The target is a transglycosylase SLT domain-containing protein, or one domain of it: MKRFLFLLLILSHSAFANCWNKAAHYYHIDPFLLYAIANVESGMNPYAIGINHDGTRDVGLMQINSSHFPELERKGINENRLMTEPCTSIMVGASILSGMIKVYGYNWEAVGAYNAGLKKENYPKRMVYAHKVWKKYQQLKLAARDKTNW

The starting design is a 66-residue minibinder: MTPEEQSDALGKALGYDFQEDLESIKGFLKQNSKSPEEREKLAKAFIEIRLEELSAKYAEYLRKKQ

A model of the two together, with the target as the first chain:
């Protein structure tokens, strides 16, 4: 009985701790980059809702735009899950960024496209957003190195 | 109180450090622009977009104070 309960605790703890790493590994994205995007998008608030000028909404930890909701609902992912399941928000956000990486390559313009989309005239907006994420990413990488400097 | 002091106080209330932001923008553009011409265009766009963002944050700040 103790071994069974111990295994359940290990599995449960590992699942909670690894949402960032799971999405990052699956999509081949640095987990600190996904975390930086969440920080810029929602301030790490899984219940964040933004209203856009075009009437669409940005929902949850990764600020998933409501234009994605028809496709996500076909996969069993509704708006409530994006807010109440941060791991689902992280996975969906990573999927969206992976799509931008397919267009631009693994670079800061792809990160910019997460927010500003793919229109040619939005290149400056992509780079401005990319700068915000770049700042947070540098801070996170520096802090992690200080803690793990062996 | 000077206009600069008012701007600095408002920046702090909105969570924005103007001097730190300018320094980080310079560093980013040096590493992530394709040419001196592109860097100049991006720098102008950064200023314009940042001003729009601060105006929106300020409007929201005033709305929440009511």
């Amino acid at each position: 009985m103790k071994r069974f309960l111990f295994l359940l605790l290990i599995l449960s703890h590992s699942a909670f701790a690894n949402c960032w790493n799971k999405a990052a590994h699956y999509y081949h994205i640095d987990p600190f980059l996904l975390y930086a995007i969440a920080n810029v998008e929602s301030g790490m608030n899984p219940y964040a809702i933004g209203i856009n000028h075009d009437g669409t909404r940005d929902v949850g930890l990764m600020q998933i735009n409501s234009s994605h909701f028809p496709e996500l609902e076909r996969k069993g992912i509704n708006e409530n899950r994006l807010m109440t399941e941060p791991c689902t928000s992280i996975m969906v956000g990573a999927s969206i960024l992976s799509g931008m990486i397919k267009v631009y390559g693994y670079n800061w313009e792809a990160v910019g496209a997460y927010n500003a989309g793919l229109k040619k005239e939005n290149y400056p907006k992509r780079m401005v957003y990319a700068h915000k994420v770049w700042k947070k990413y540098q801070q996170l990488k520096l802090a992690a190195r200080d803690k793990t400097n062996w | 109180m000077t206009p600069e002091e008012q701007s600095d106080a408002l920046g702090k209330a909105l969570g924005y450090d103007f001097q730190e932001d300018l320094e980080s923008i310079k560093g980013f553009l040096k590493q992530n622009s394709k040419s001196p011409e592109e860097r100049e265009k991006l720098a102008k766009a950064f200023i314009e977009i940042r001003l729009e963002e601060l105006s929106a944050k300020y409007a929201e700040y005033l709305r929440k104070k009511q």

The site is a helical surface of the target comprising W108 and residues from Y123 to K135, met by the binder's second and third helices. Any residue numbered above 100 belongs to the target. Nothing here has been assayed: all structures and effects on binding are computed predictions.

Each trial modifies the parent sequence, the best design so far. The first edit, E20->A, replaces a helix 2 glutamate that forms a salt bridge with K135. Its predicted consequence is preserved binding. Alanine makes no lasting contact, so the bridge seems dispensable, perhaps because the binder's D21 also pairs with K135. Only improvements are carried forward, so E20 stays.

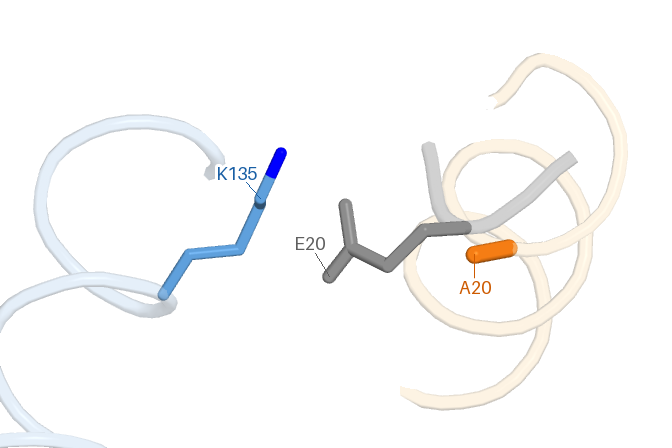
E20->A beside K135, with the old side chain gray, the new one orange and the target blue. Only one of the repeated predictions is pictured each time, with dashes for its possible hydrogen bonds; only those that persist from model to model count as bonds in the text.

S24->T/F28->I alters two helix 2 residues: S24 hydrogen-bonds to H131 and rests against K135, while F28 nestles among W108, M127, A130, H131 and W134. In this binder, the pair sharply reduces predicted binding. No reliable bound arrangement emerges. Both replacements are beta-branched, which helices tend to disfavor, but their effects cannot be separated.

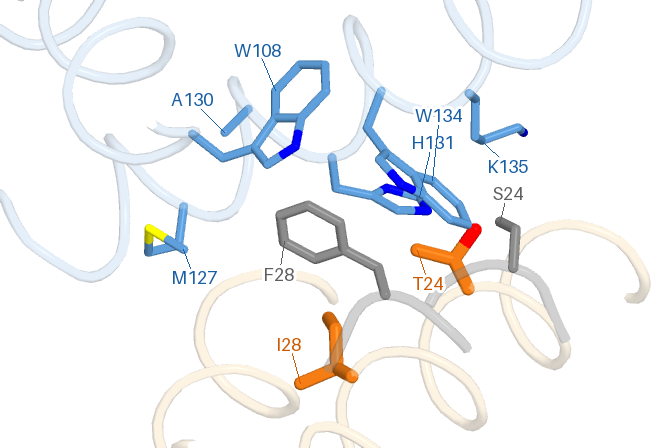
S24->T/F28->I overlaid on the parent pose, near W108, H131, W134 and K135.

Q31->G removes a helix 2 side chain that only grazes W134. It yields a binder expected to grip the target about as firmly as the parent sequence. Glycine keeps no steady contact, suggesting that the glutamine adds little.

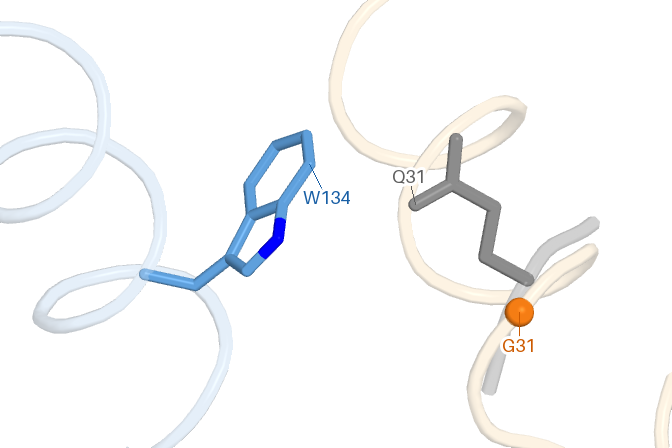
Q31->G beside W134.

I25->Y changes a helix 2 residue that leans on H131 and shares a backbone hydrogen bond with it. The modelled consequence is greatly strengthened binding, and this variant becomes the parent sequence. Tyrosine retains both interactions and also reaches M127 and V128. Its broad ring probably covers this patch well enough to outweigh the packing lost by S24 against K135 and by F46 against M127 and H131.

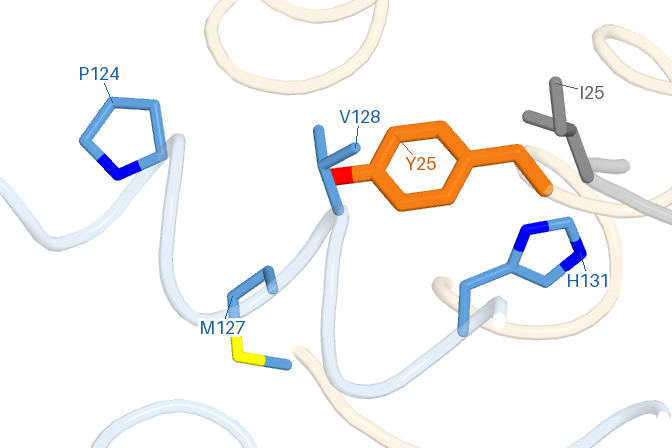
I25->Y with P124, M127, V128 and H131.

S24->Y/L42->R replaces the serine bonded to H131 and a helix 3 leucine lying against Y123, P124 and M127. These edits severely reduce computed binding, leaving the binder's placement uncertain. Tyrosine may be too bulky, or arginine may bring charge into a largely nonpolar patch.

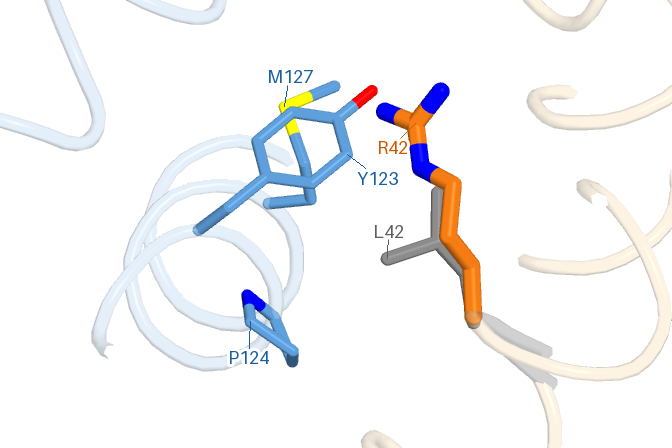
L42->R overlaid on the parent pose, near Y123, P124 and M127.

N32->D turns a helix 2 amide resting on W108 into a carboxylate. The resulting binder is predicted to grip far less firmly than the parent sequence, and its position is unresolved. Since the shape hardly changes, the likely cost is a negative charge against the tryptophan ring.

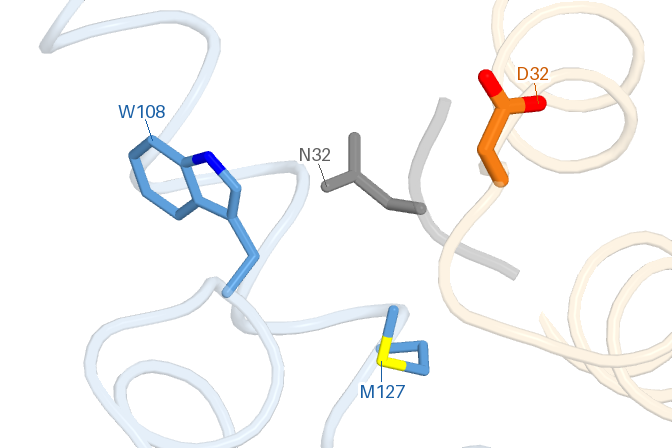
N32->D overlaid on the parent pose, near W108 and M127.

F28->Q changes only the ring seated among W108, M127, A130, H131 and W134. The predicted consequence is much weaker binding, with no dependable complex. A flexible, polar amide presumably cannot replace the ring's hydrophobic packing.

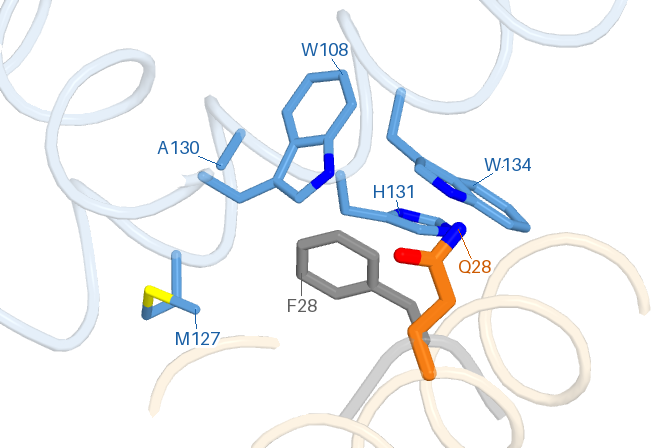
F28->Q overlaid on the parent pose, among W108, M127, A130, H131 and W134.

Y25->H/F28->I exchanges that same phenylalanine along with the tyrosine covering M127, V128 and H131. In this binder, the combination greatly reduces modelled binding. The new contacts cannot be trusted, but shrinking two neighboring aromatics plausibly leaves the surface around H131 poorly covered.

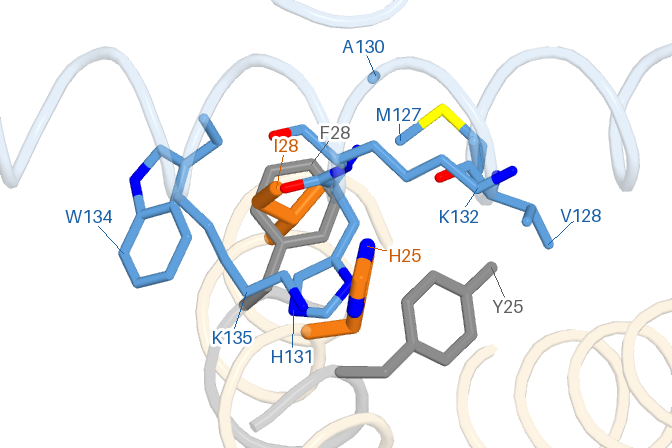
Y25->H/F28->I overlaid on the parent pose, near M127, V128, H131 and W134.

Y25->Q takes the ring off M127, V128 and H131 while leaving F28 intact. It yields a binder expected to hold less firmly than the parent sequence. Glutamine keeps the packing and backbone bond with H131 but misses M127 and V128. Salt bridges gained from the binder's E20 to K135 and K34 to E109 apparently do not make up for the ring's reach.

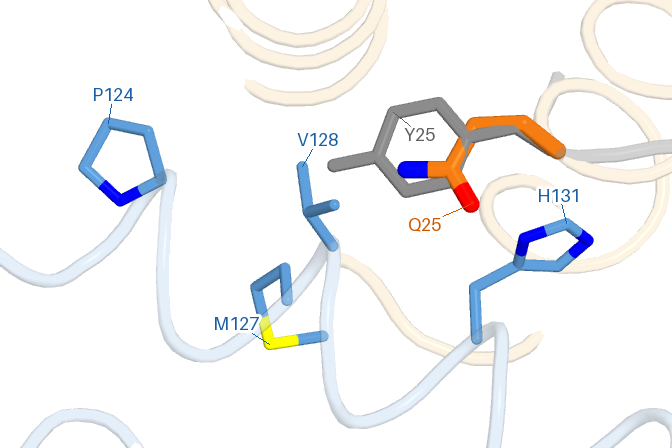
Y25->Q with P124, M127, V128 and H131.

R50->K/L54->G acts on helix 3, where R50 sits near the similarly charged K132 and L54 has no persistent target contact. The computed consequence is greatly weakened binding, without a well-defined placement. Glycine may destabilize the helix, although this trial alone cannot assign the loss to either edit.

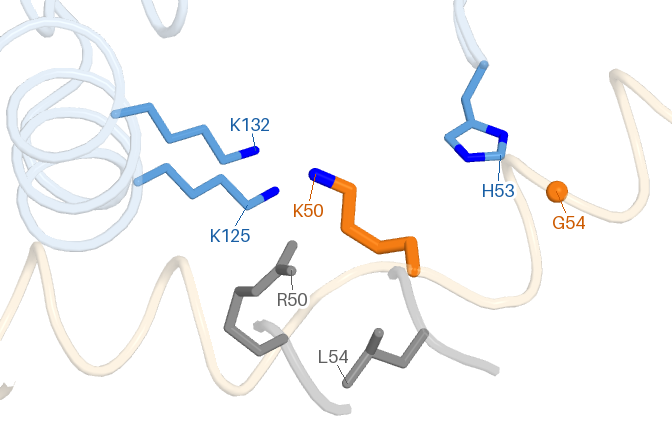
R50->K/L54->G overlaid on the parent pose, with the target's H53, K125 and K132.

F28->V puts a small hydrophobic residue in place of the ring that spans W108, H131 and their neighbors. The edit drastically reduces predicted binding, and the binder finds no convincing seat. Nonpolar character alone seems insufficient here without the ring's size and flatness.

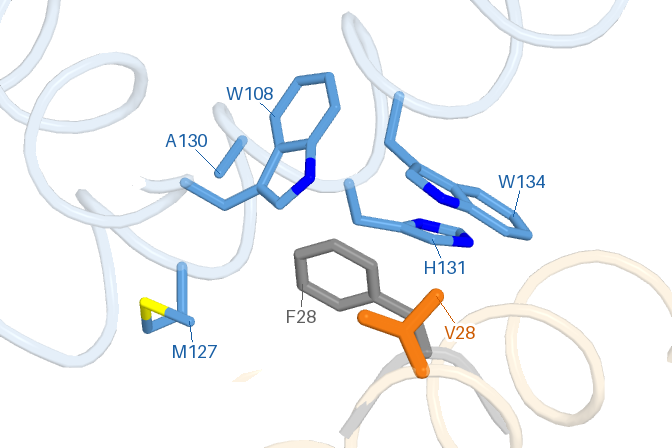
F28->V overlaid on the parent pose, among W108, M127, A130, H131 and W134.

S55->K changes a helix 3 serine with no steady partner on the target. It yields a binder predicted to grip more firmly, and K55 joins the parent sequence. Lysine has no steady partner either, so contacts do not explain the gain; its greater preference for helices is one possibility.

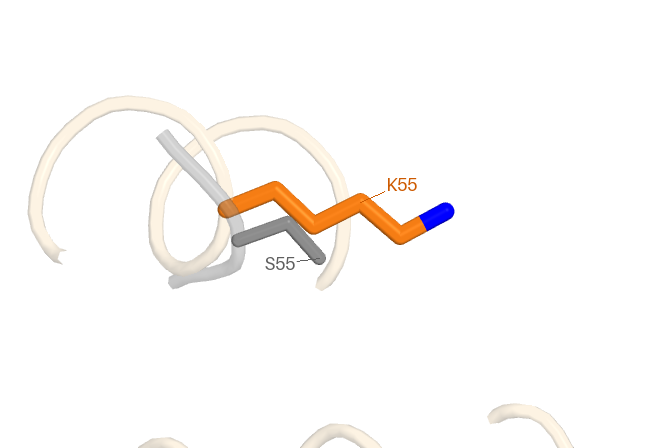
S55->K, with no target residue close enough to draw.

F28->W enlarges the aromatic group lodged among W108, M127, A130, H131 and W134. The expected consequence is far weaker binding. No credible complex forms in the prediction, suggesting that this space fits a single ring but not the larger indole.

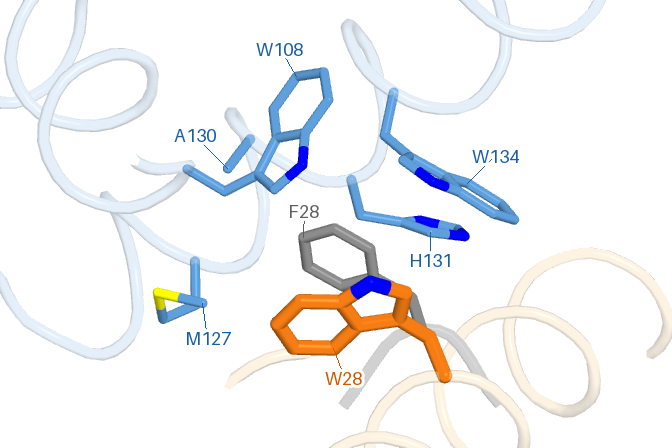
F28->W overlaid on the parent pose, among W108, M127, A130, H131 and W134.

S33->V edits the loop between helices 2 and 3, where serine makes no regular target contact. In this binder, it leaves predicted binding essentially unaltered and is set aside. Valine brushes Y123 and M127, while the binder's E53 loses its salt bridge to K132; the changes may cancel, or both may matter little.

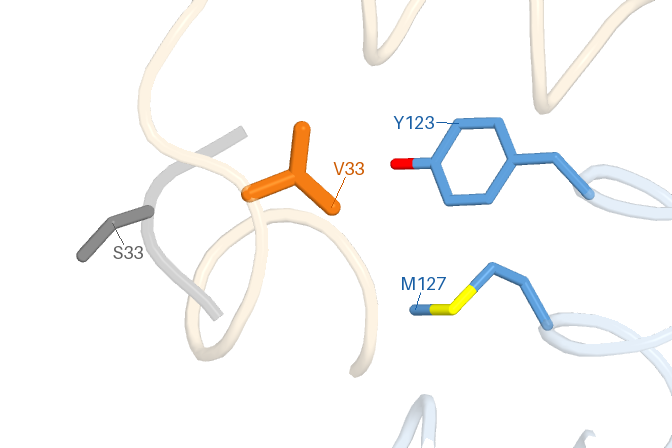
S33->V beside Y123 and M127.

D21->H/A45->W replaces the helix 2 aspartate paired with K135 and a helix 3 alanine touching P124. The variant is modelled to grip far less firmly than the parent sequence. Histidine gives up the salt bridge and merely skims H131 and K135. Tryptophan reaches P124, K125 and V128, but the binder's F46 loses V128, and I49 loses P124 and K125. A large residue can thus gain contacts at its neighbors' expense, though the missing bridge could also be responsible.

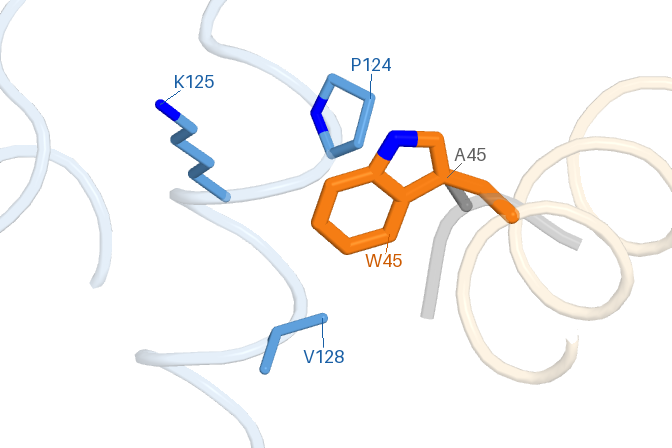
A45->W with P124, K125 and V128.

F28->D substitutes a short acid for the ring that contacts W108, M127, A130, H131 and W134. The predicted consequence is severely weakened binding, with no settled arrangement. Aspartate probably sacrifices the packing and adds the cost of burying a charge.

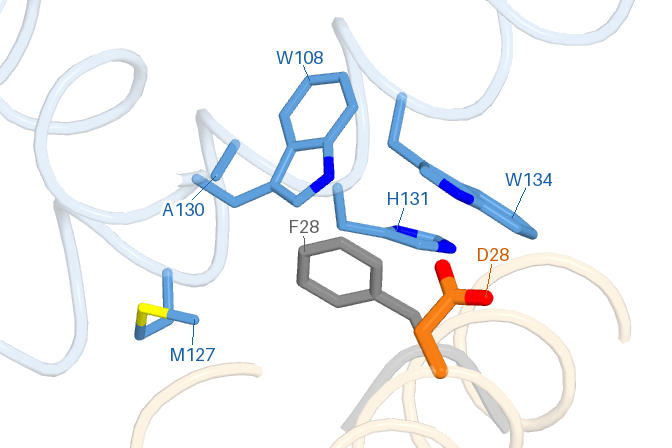
F28->D overlaid on the parent pose, among W108, M127, A130, H131 and W134.

F46->L/R50->H alters the helix 3 phenylalanine against V128 and the arginine near K132. Together, the edits strongly reduce computed binding. Leucine still meets V128 and histidine lightly touches K132, so the contacts leave the loss unexplained. F46 might support the binder's own fold, but neither edit is tested alone.

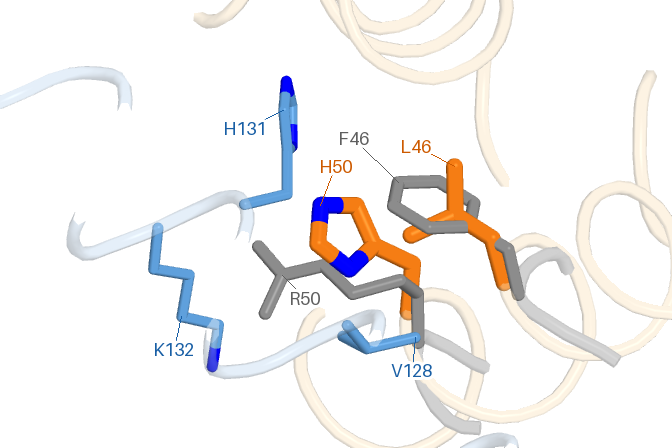
F46->L/R50->H with V128, H131 and K132.

S33->V/R50->K revisits the loop serine, which lacks a steady contact, and the arginine beside K132. It yields a binder expected to grip more firmly, and both edits enter the parent sequence. V33 grazes Y123 and M127, K50 grazes V128, and the bridge from E53 to K132 disappears. Because S33->V alone is neutral, K50 appears to contribute, by itself or with the valine, perhaps by easing repulsion with K132. That also makes G54 the likelier cause of the loss with R50->K/L54->G.

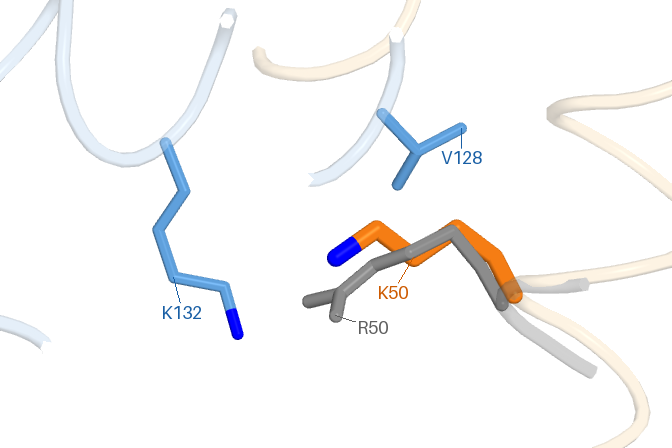
R50->K with V128 and K132.

N32->Y places a ring where the helix 2 asparagine meets W108. The modelled consequence is preserved binding, so N32 stays. Tyrosine contacts both W108 and W134, suggesting that there is room here but little reward for filling it.

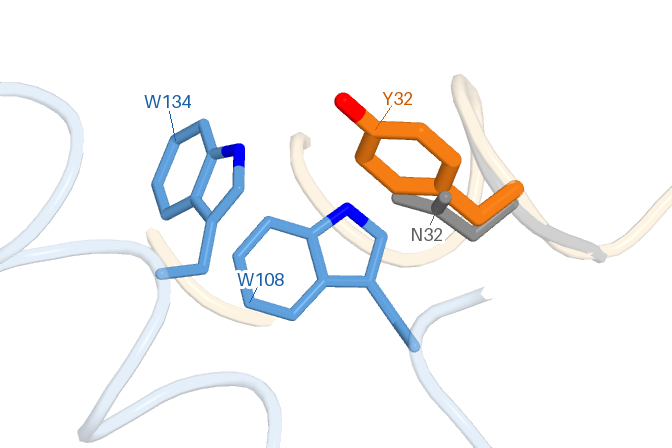
N32->Y beside W108 and W134.

The best design overall carries I25->Y/S33->V/R50->K/S55->K and is predicted to bind far better than the start, with a confidently modelled interface: MTPEEQSDALGKALGYDFQEDLESYKGFLKQNVKSPEEREKLAKAFIEIKLEELKAKYAEYLRKKQ

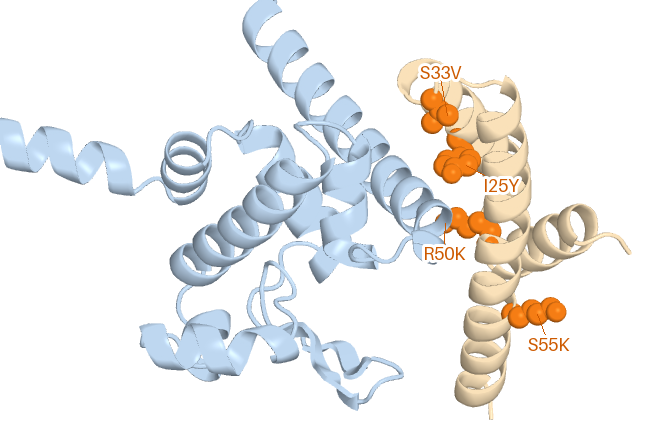
The final complex, with the target pale blue, the binder pale orange and side chains that differ from the start as orange spheres.

Against this target, the predictions favor two aromatic residues on the binder's helix 2. Position 28 calls for phenylalanine, seated among W108, M127, A130, H131 and W134; the smaller, larger, polar and charged replacements tried all fare much worse. Position 25 prefers tyrosine, which covers M127 and V128 as well as H131. Around them, the favored design keeps D21 paired with K135, S24 hydrogen-bonded to H131 and an uncharged residue at 32 against W108.

On helix 3, E38 hydrogen-bonds to Y123, while nonpolar L42, A45, F46 and I49 cover the patch from Y123 to V128. Lysine is favored at 55, away from the interface, and at 50 when accompanied by V33. The predictions argue most directly against replacing F28 or putting aspartate at 32. Bulk at 24 or 45, charge at 42, glycine at 54, loss of D21 and the F46->L/R50->H combination also look risky, though that evidence comes only from paired edits.